# Design review: a helical minibinder for a bacterial response regulatory protein

The target is a bacterial response regulatory domain-containing protein, possibly just one domain of it.

Target sequence: MSLYKIGLGFQQRKNRRGPAARCRRRRFDLGENHKMAKKIAVKTVLVCDDSTEIRMLLKSVLSNEGFAVLEAENGLVGQELAEAHIPDLIIMDMIMPGQEGITTIGKLAGNPETAEIPIIIMTGKTAITKLIGAGASQVKAVFEKPFFMKDLRAKIAEIFSD

Starting binder, 76 residues: MRSESEREEERRELREYLEAYIEDLEEYAGFVELTIEELAARPGDARARRDRRKYKRLLAQMRAMLVELREELAAV

Structure prediction before any mutation:
């Protein structure tokens, strides 16, 4: 409630009725394909957010979609996990205690092994103009909080479809 | 400028936003419910039991948010 009221200026982006997303989520239609996709080509998503609740929610959603999920509570742990595991996608909060998201993106862009990993940013208010340098090409989307998870899921599917 | 038509349009937009957010959050609660069920299928796994308790708390928080959002929607 309070978070919604603070964000009341949501501009008429009425994507909540995203055309068939709800219809495509029937358990029966996805269950068998989900397991087959998981067995053949499991994608790994790294979620970097200092909120335990956000990480838990994202892990629940993404795991049920067939993704393997790595969690980091800050940018330093996120950088270490990205370098160790080379995930297929990173979802990054820009504001975290310790190493901030912008610093982490810069370090990932400076490492050839992680420089091609796509990044989705979640942010409360942070402008990303400072990412015009090395990290900008990795950032595939920026979601300003509050946002609809359906839109995040649609972007993830788009990124993995090539 | 501040016409009745403009105020009605603002109410309509708020109503549609609240409806979309409620629907989105209900879907997330559904995924959390599935996760709780999956963890319950591993009763001998102490980590699964601990995580299940955490997800049950998250689900309770989400349901409380839904109650508040539905009350706001009814007031529009």
């Amino acid at each position: 409630m309070s978070l919604y009221k603070i964000g009341l200026g949501f501009q008429q982006r009425k994507n909540r009725r995203g055309p068939a997303a709800r219809c495509r989520r029937r358990r029966f239609d996805l269950g068998e394909n989900h397991k087959m996709a998981k067995k053949i080509a499991v994608k790994t998503v790294l979620v970097c957010d200092d909120s335990t609740e956000i990480r838990m929610l994202l892990k629940s959603v993404l795991s049920n979609e067939g993704f393997a999920v790595l969690e980091a509570e800050n940018g330093l742990v996120g950088q270490e996990l990205a370098e160790a595991h080379i995930p297929d996608l990173i979802i990054m909060d820009m504001i975290m205690p310790g190493q901030e998201g912008i610093t982490t993106i810069g370090k990932l862009a400076g490492n050839p092994e992680t420089a091609e990993i796509p990044i989705i940013i979640m942010t409360g208010k942070t402008a990303i103009t400072k990412l015009i340098g090395a990290g900008a090409s990795q950032v595939k989307a920026v979601f300003e909080k509050p946002f609809f998870m359906k839109d995040l899921r649609a972007k993830i599917a788009e990124i993995f479809s090539d | 400028m501040r016409s009745e038509s403009e105020r009605e349009e603002e109410r309509r937009e708020l109503r549609e936003y609240l409806e979309a957010y409620i629907e989105d959050l209900e879907e997330y609660a559904g995924f959390v419910e599935l996760t709780i069920e999956e963890l319950a299928a591993r009763p001998g796994d102490a980590r699964a039991r601990r995580d299940r308790r955490k997800y049950k708390r998250l689900l309770a928080q989400m349901r409380a948010m839904l109650v508040e959002l539905r009350e706001e929607l009814a007031a529009v």

The site combines a helical stretch of the target, from E53 to N64, with a patch formed by F148, M149, K150 and R153. The binder's first helix spans that patch and reaches target S60, V61 and N64, while its second lies against target E53, M56 and L57.

All structures and binding effects here come from computation, not measurement. Each round mutates the template, meaning the best design so far, and is judged against it.

## Round 1: Q61K

Q61K, in the second helix, has a positive predicted effect. The glutamine only grazes target E53, whereas lysine rests against it and forms a salt bridge. Charge pairing probably explains the gain, though the binder also shifts. K61 enters the template.

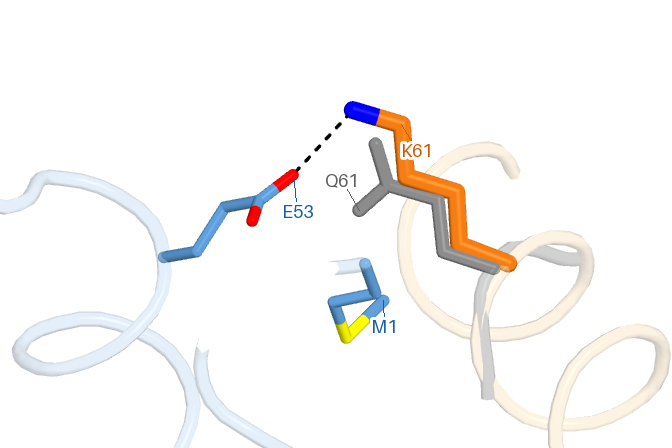
Q61K near target M1 and E53, with the old side chain in gray, the new in orange and target residues in blue. Only one of the repeated predictions is pictured each time, with dashes for its possible hydrogen bonds; some don't hold up in repeat predictions, and the text doesn't count them.

## Round 2: A20E

The predicted effect of A20E, in the first helix, is neutral. Glutamate keeps alanine's contact with target F148 and, in a shifted pose, adds a salt bridge to target K150. The cost of stripping water from the charge may cancel the benefit. A20 stays.

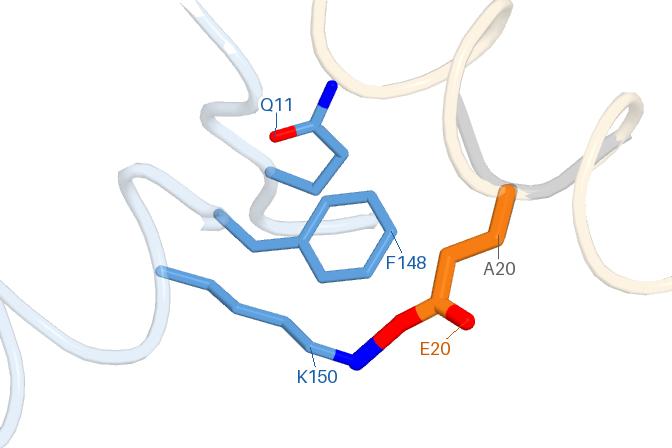
A20E beside target Q11, F148 and K150, with the old binder overlaid on the new pose.

## Round 3: K61R

K61R makes no real difference to predicted binding. The pose moves, and arginine keeps the salt bridge to target E53 without lysine's packing, suggesting that the charge is what counts. The template retains lysine.

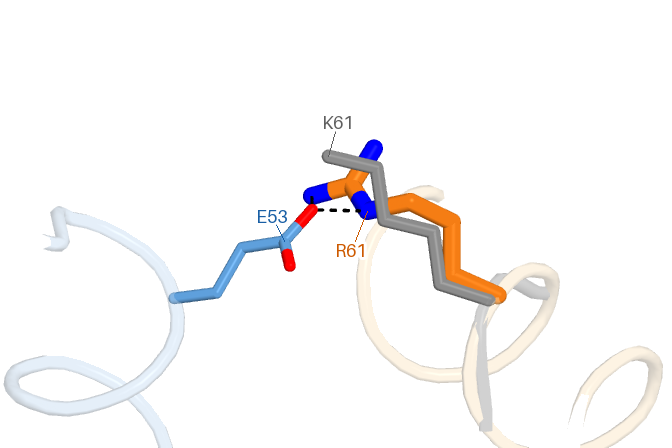
K61R beside target E53, with the old binder overlaid on the new pose.

## Round 4: L58H

For L58H, in the second helix, the predicted effect is strongly negative. Leucine nestles against target E53, M56 and L57, but the variant cannot be placed reliably. Polar histidine may be a poor match for this largely hydrophobic spot. L58 is kept.

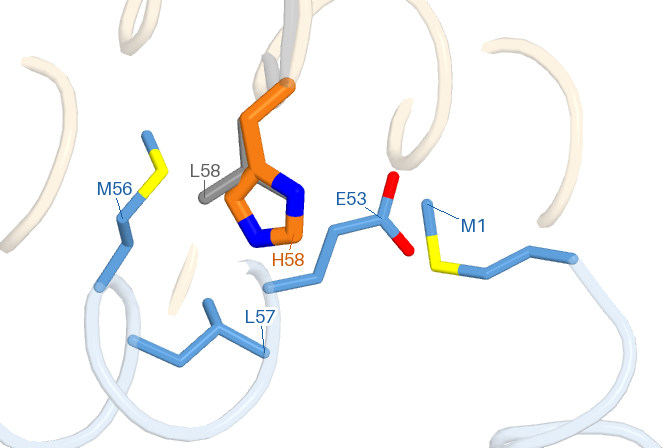
L58H superimposed on the earlier pose, near target E53, M56 and L57.

## Round 5: Y28N

Y28N, midway along the first helix, has a strongly positive predicted effect. Tyrosine touches target V61 and M149 and hydrogen-bonds to the M149 backbone; asparagine keeps only the packing against M149. Farther along, however, binder F31 gains a backbone hydrogen bond to target N64, and binder L34 settles against that same residue. Removing the bulky ring may let the helix seat better. N28 joins K61 in the template.

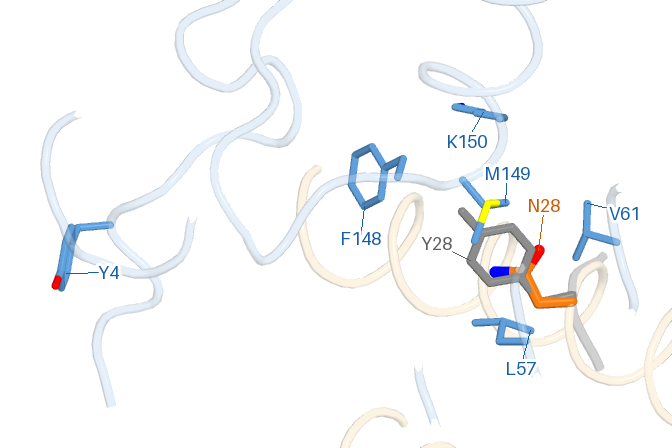
Y28N among target L57, V61, F148, M149 and K150.

## Round 6: D24E

Lengthening a first-helix acid with D24E is negative for predicted binding. Both residues lie against target F148 and M149 and hydrogen-bond to the backbone of target M149 and K150, so the contacts alone do not explain the loss. The pose shifts, perhaps to make room for the extra methylene. D24 remains.

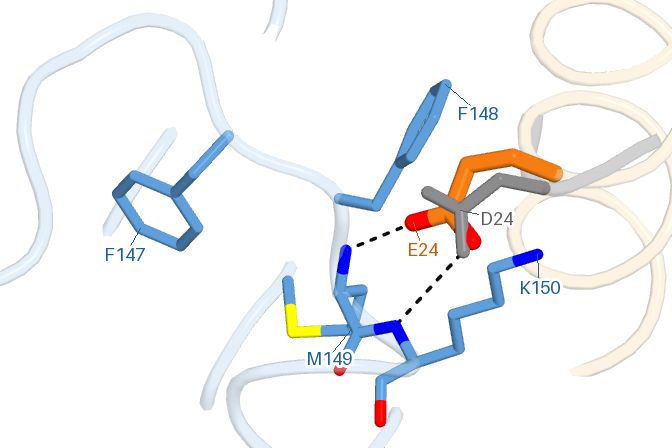
D24E next to target F147, F148, M149 and K150.

## Round 7: E38S

E38S, late in the first helix, is predicted to be neutral. Glutamate only brushes target N64 and serine makes no lasting contact, so little seems to be at stake. The template is unchanged.

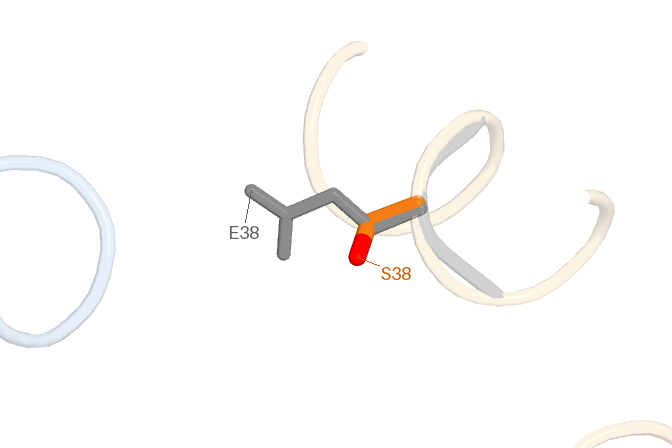
E38S with the old binder overlaid on the new pose and no target residue near enough to draw.

## Round 8: M65F

With M65F, in the second helix, predicted binding holds level. Although the pose moves, neither side chain steadily engages the target, leaving the ring no evident partner. The mutation is dropped.

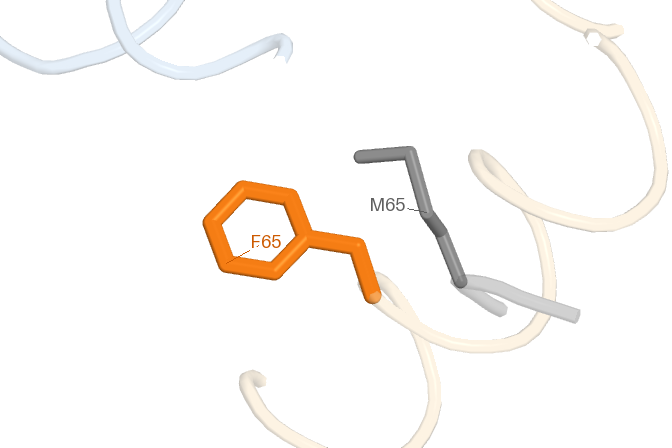
M65F, with no target residue close enough to show.

## Round 9: L34R

The first-helix mutation L34R has a negligible predicted effect. As the binder shifts, leucine's packing against target N64 gives way to a hydrogen bond from arginine, apparently an even trade at this polar residue. Leucine stays.

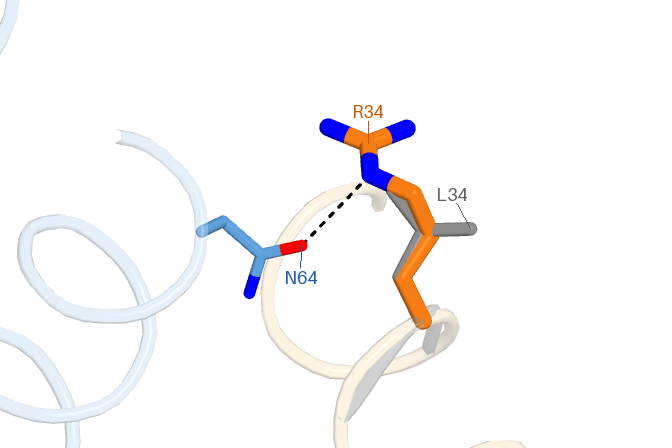
L34R beside target N64, with the old binder overlaid on the new pose.

## Round 10: L58F

L58F comes out neutral in the prediction. Phenylalanine covers target E53, M56 and L57 as leucine does, and the altered pose brings binder E72 against target M1. Set beside L58H, this suggests that a ring is acceptable if it is hydrophobic. The template keeps L58.

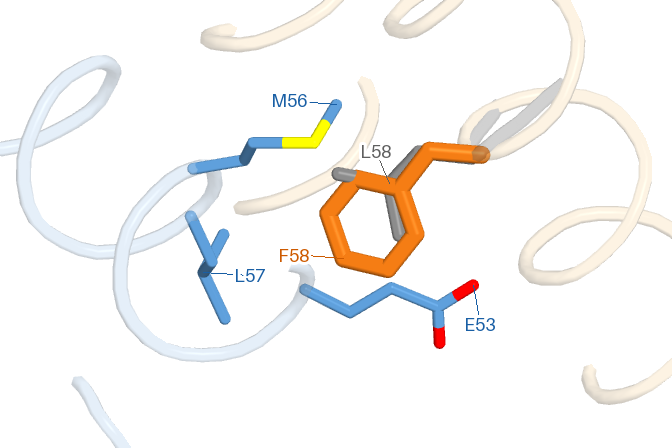
L58F against target E53, M56 and L57, with the old binder overlaid on the new pose.

## Round 11: D24V

D24V has a large negative predicted effect. Valine's side chain cannot make aspartate's hydrogen bonds to the backbone of target M149 and K150, and it meets target F10, F147 and F148 instead. The binder moves, and its Y17, A20 and Y21 all leave target F148.

Binder Y21 now reaches target G7, binder E23 meets target F148, and binder E27 hydrogen-bonds to the target K150 backbone. These gains seem unable to replace a lost polar anchor, and D24 is retained.

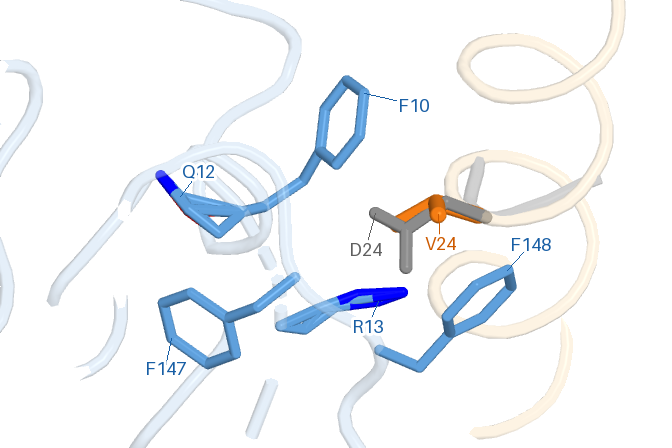
D24V near target F10, F147 and F148, with the old binder overlaid on the new pose.

## Round 12: E38D

Predicted binding is essentially unchanged by E38D. The pose shifts and the shorter acid loses the glancing contact with target N64, which again appears dispensable. E38 stays.

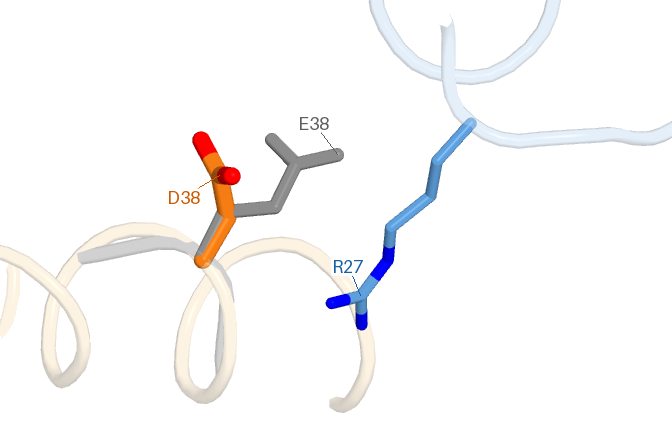
E38D near target R27, with the old binder overlaid on the new pose.

## Round 13: E27D

E27D, in the first helix, has a neutral predicted effect. Either acid forms a salt bridge with target R153, whose flexible side chain, along with a shift in pose, may absorb the difference in reach. The template keeps glutamate.

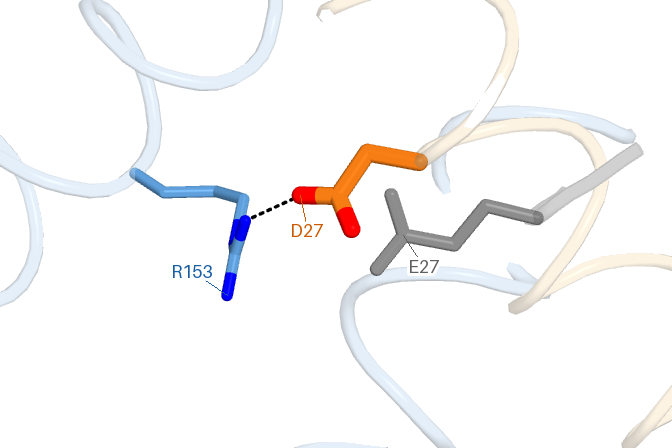
E27D facing target R153.

## Round 14: D24Y

The predicted effect of D24Y is strongly negative. Tyrosine gives up the hydrogen bonds to target M149 and K150, bonding instead to the target L8 backbone and lying against target L8, G9, F10 and F148. In the displaced pose, binder Y17 gains contact with target Y4 and a hydrogen bond to the target K5 backbone, while binder Y21 loses target F148. As with valine, new contacts apparently cannot make up for the aspartate, which stays.

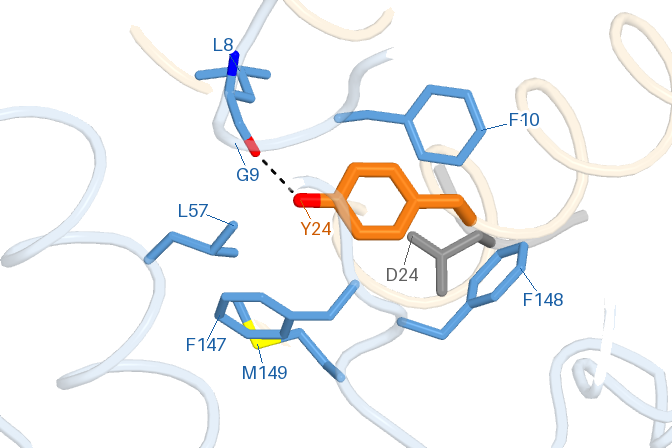
D24Y among target L8, G9, F10, F148 and M149, with the old binder overlaid on the new pose.

## Round 15: K54F

In the second helix, K54F is neutral for predicted binding. Lysine contacts target M56, and phenylalanine extends this to target T52 and E53. Meanwhile target M56 gains binder D51 as a partner but loses binder L58, so packing may simply be redistributed. The mutation is not carried forward.

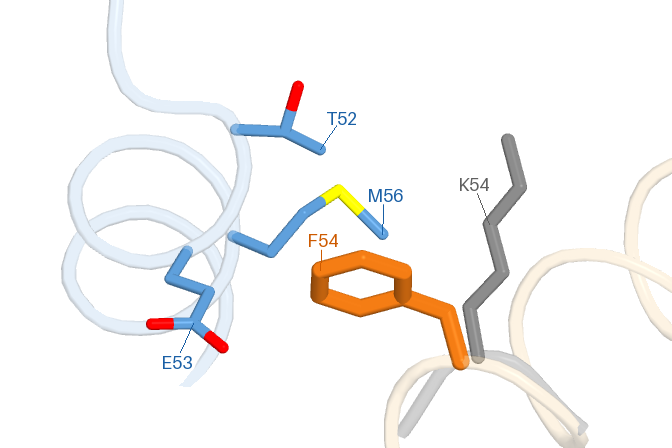
K54F against target T52, E53 and M56.

## Round 16: V32Y

V32Y, in the first helix, brings a large negative predicted effect. Valine makes a backbone hydrogen bond to target S60, whereas the variant yields no trustworthy bound arrangement. A large ring plausibly cannot fit where the chains approach so closely. V32 is kept.

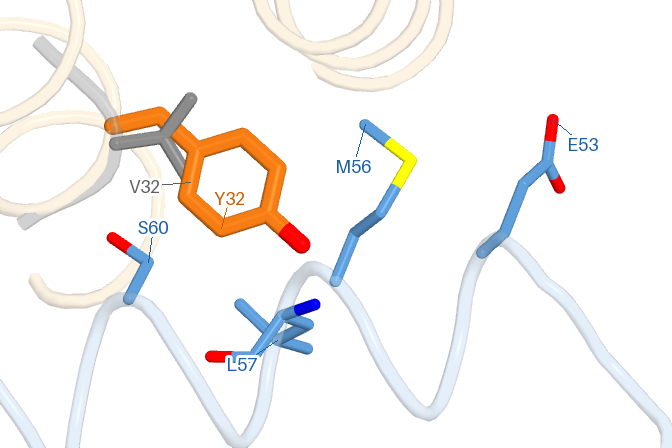
V32Y superimposed on the earlier pose, near target E53, M56, L57 and S60.

## The resulting design: Q61K and Y28N

The best design carries Q61K and Y28N, and its predicted binding is far better than that of the starting binder.

Final sequence: MRSESEREEERRELREYLEAYIEDLEENAGFVELTIEELAARPGDARARRDRRKYKRLLAKMRAMLVELREELAAV

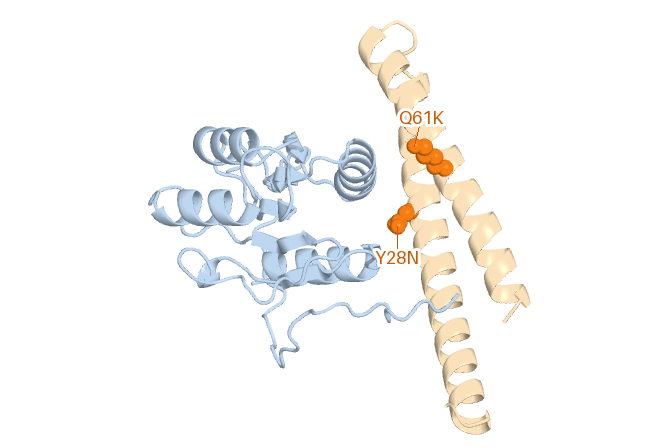
The final complex, with the target in pale blue, the binder in pale orange and the mutated side chains as orange spheres.

## What this target wants from a binder

On the binder's first helix, the predictions favor aspartate at 24, hydrogen-bonded to the backbone of target M149 and K150; even glutamate falls short. They prefer compact asparagine to tyrosine at 28, and valine to tyrosine at 32. Either acid at 27 pairs with target R153. Binder Y17 and Y21 against target F148, and binder F31, T35 and Y55 along the target helix, also line the interface but are untested.

On the second helix, the predictions favor a hydrophobic residue at 58, leucine or phenylalanine, over target M56 and L57, and a positive charge at 61, lysine or arginine, facing target E53.

The mutations tried at binder positions 20, 34, 38, 54 and 65 bring no predicted gain, even when they add contacts. The changes to avoid, on these predictions, are replacing D24, putting a polar residue such as histidine at 58, and placing a bulky ring at 28 or 32.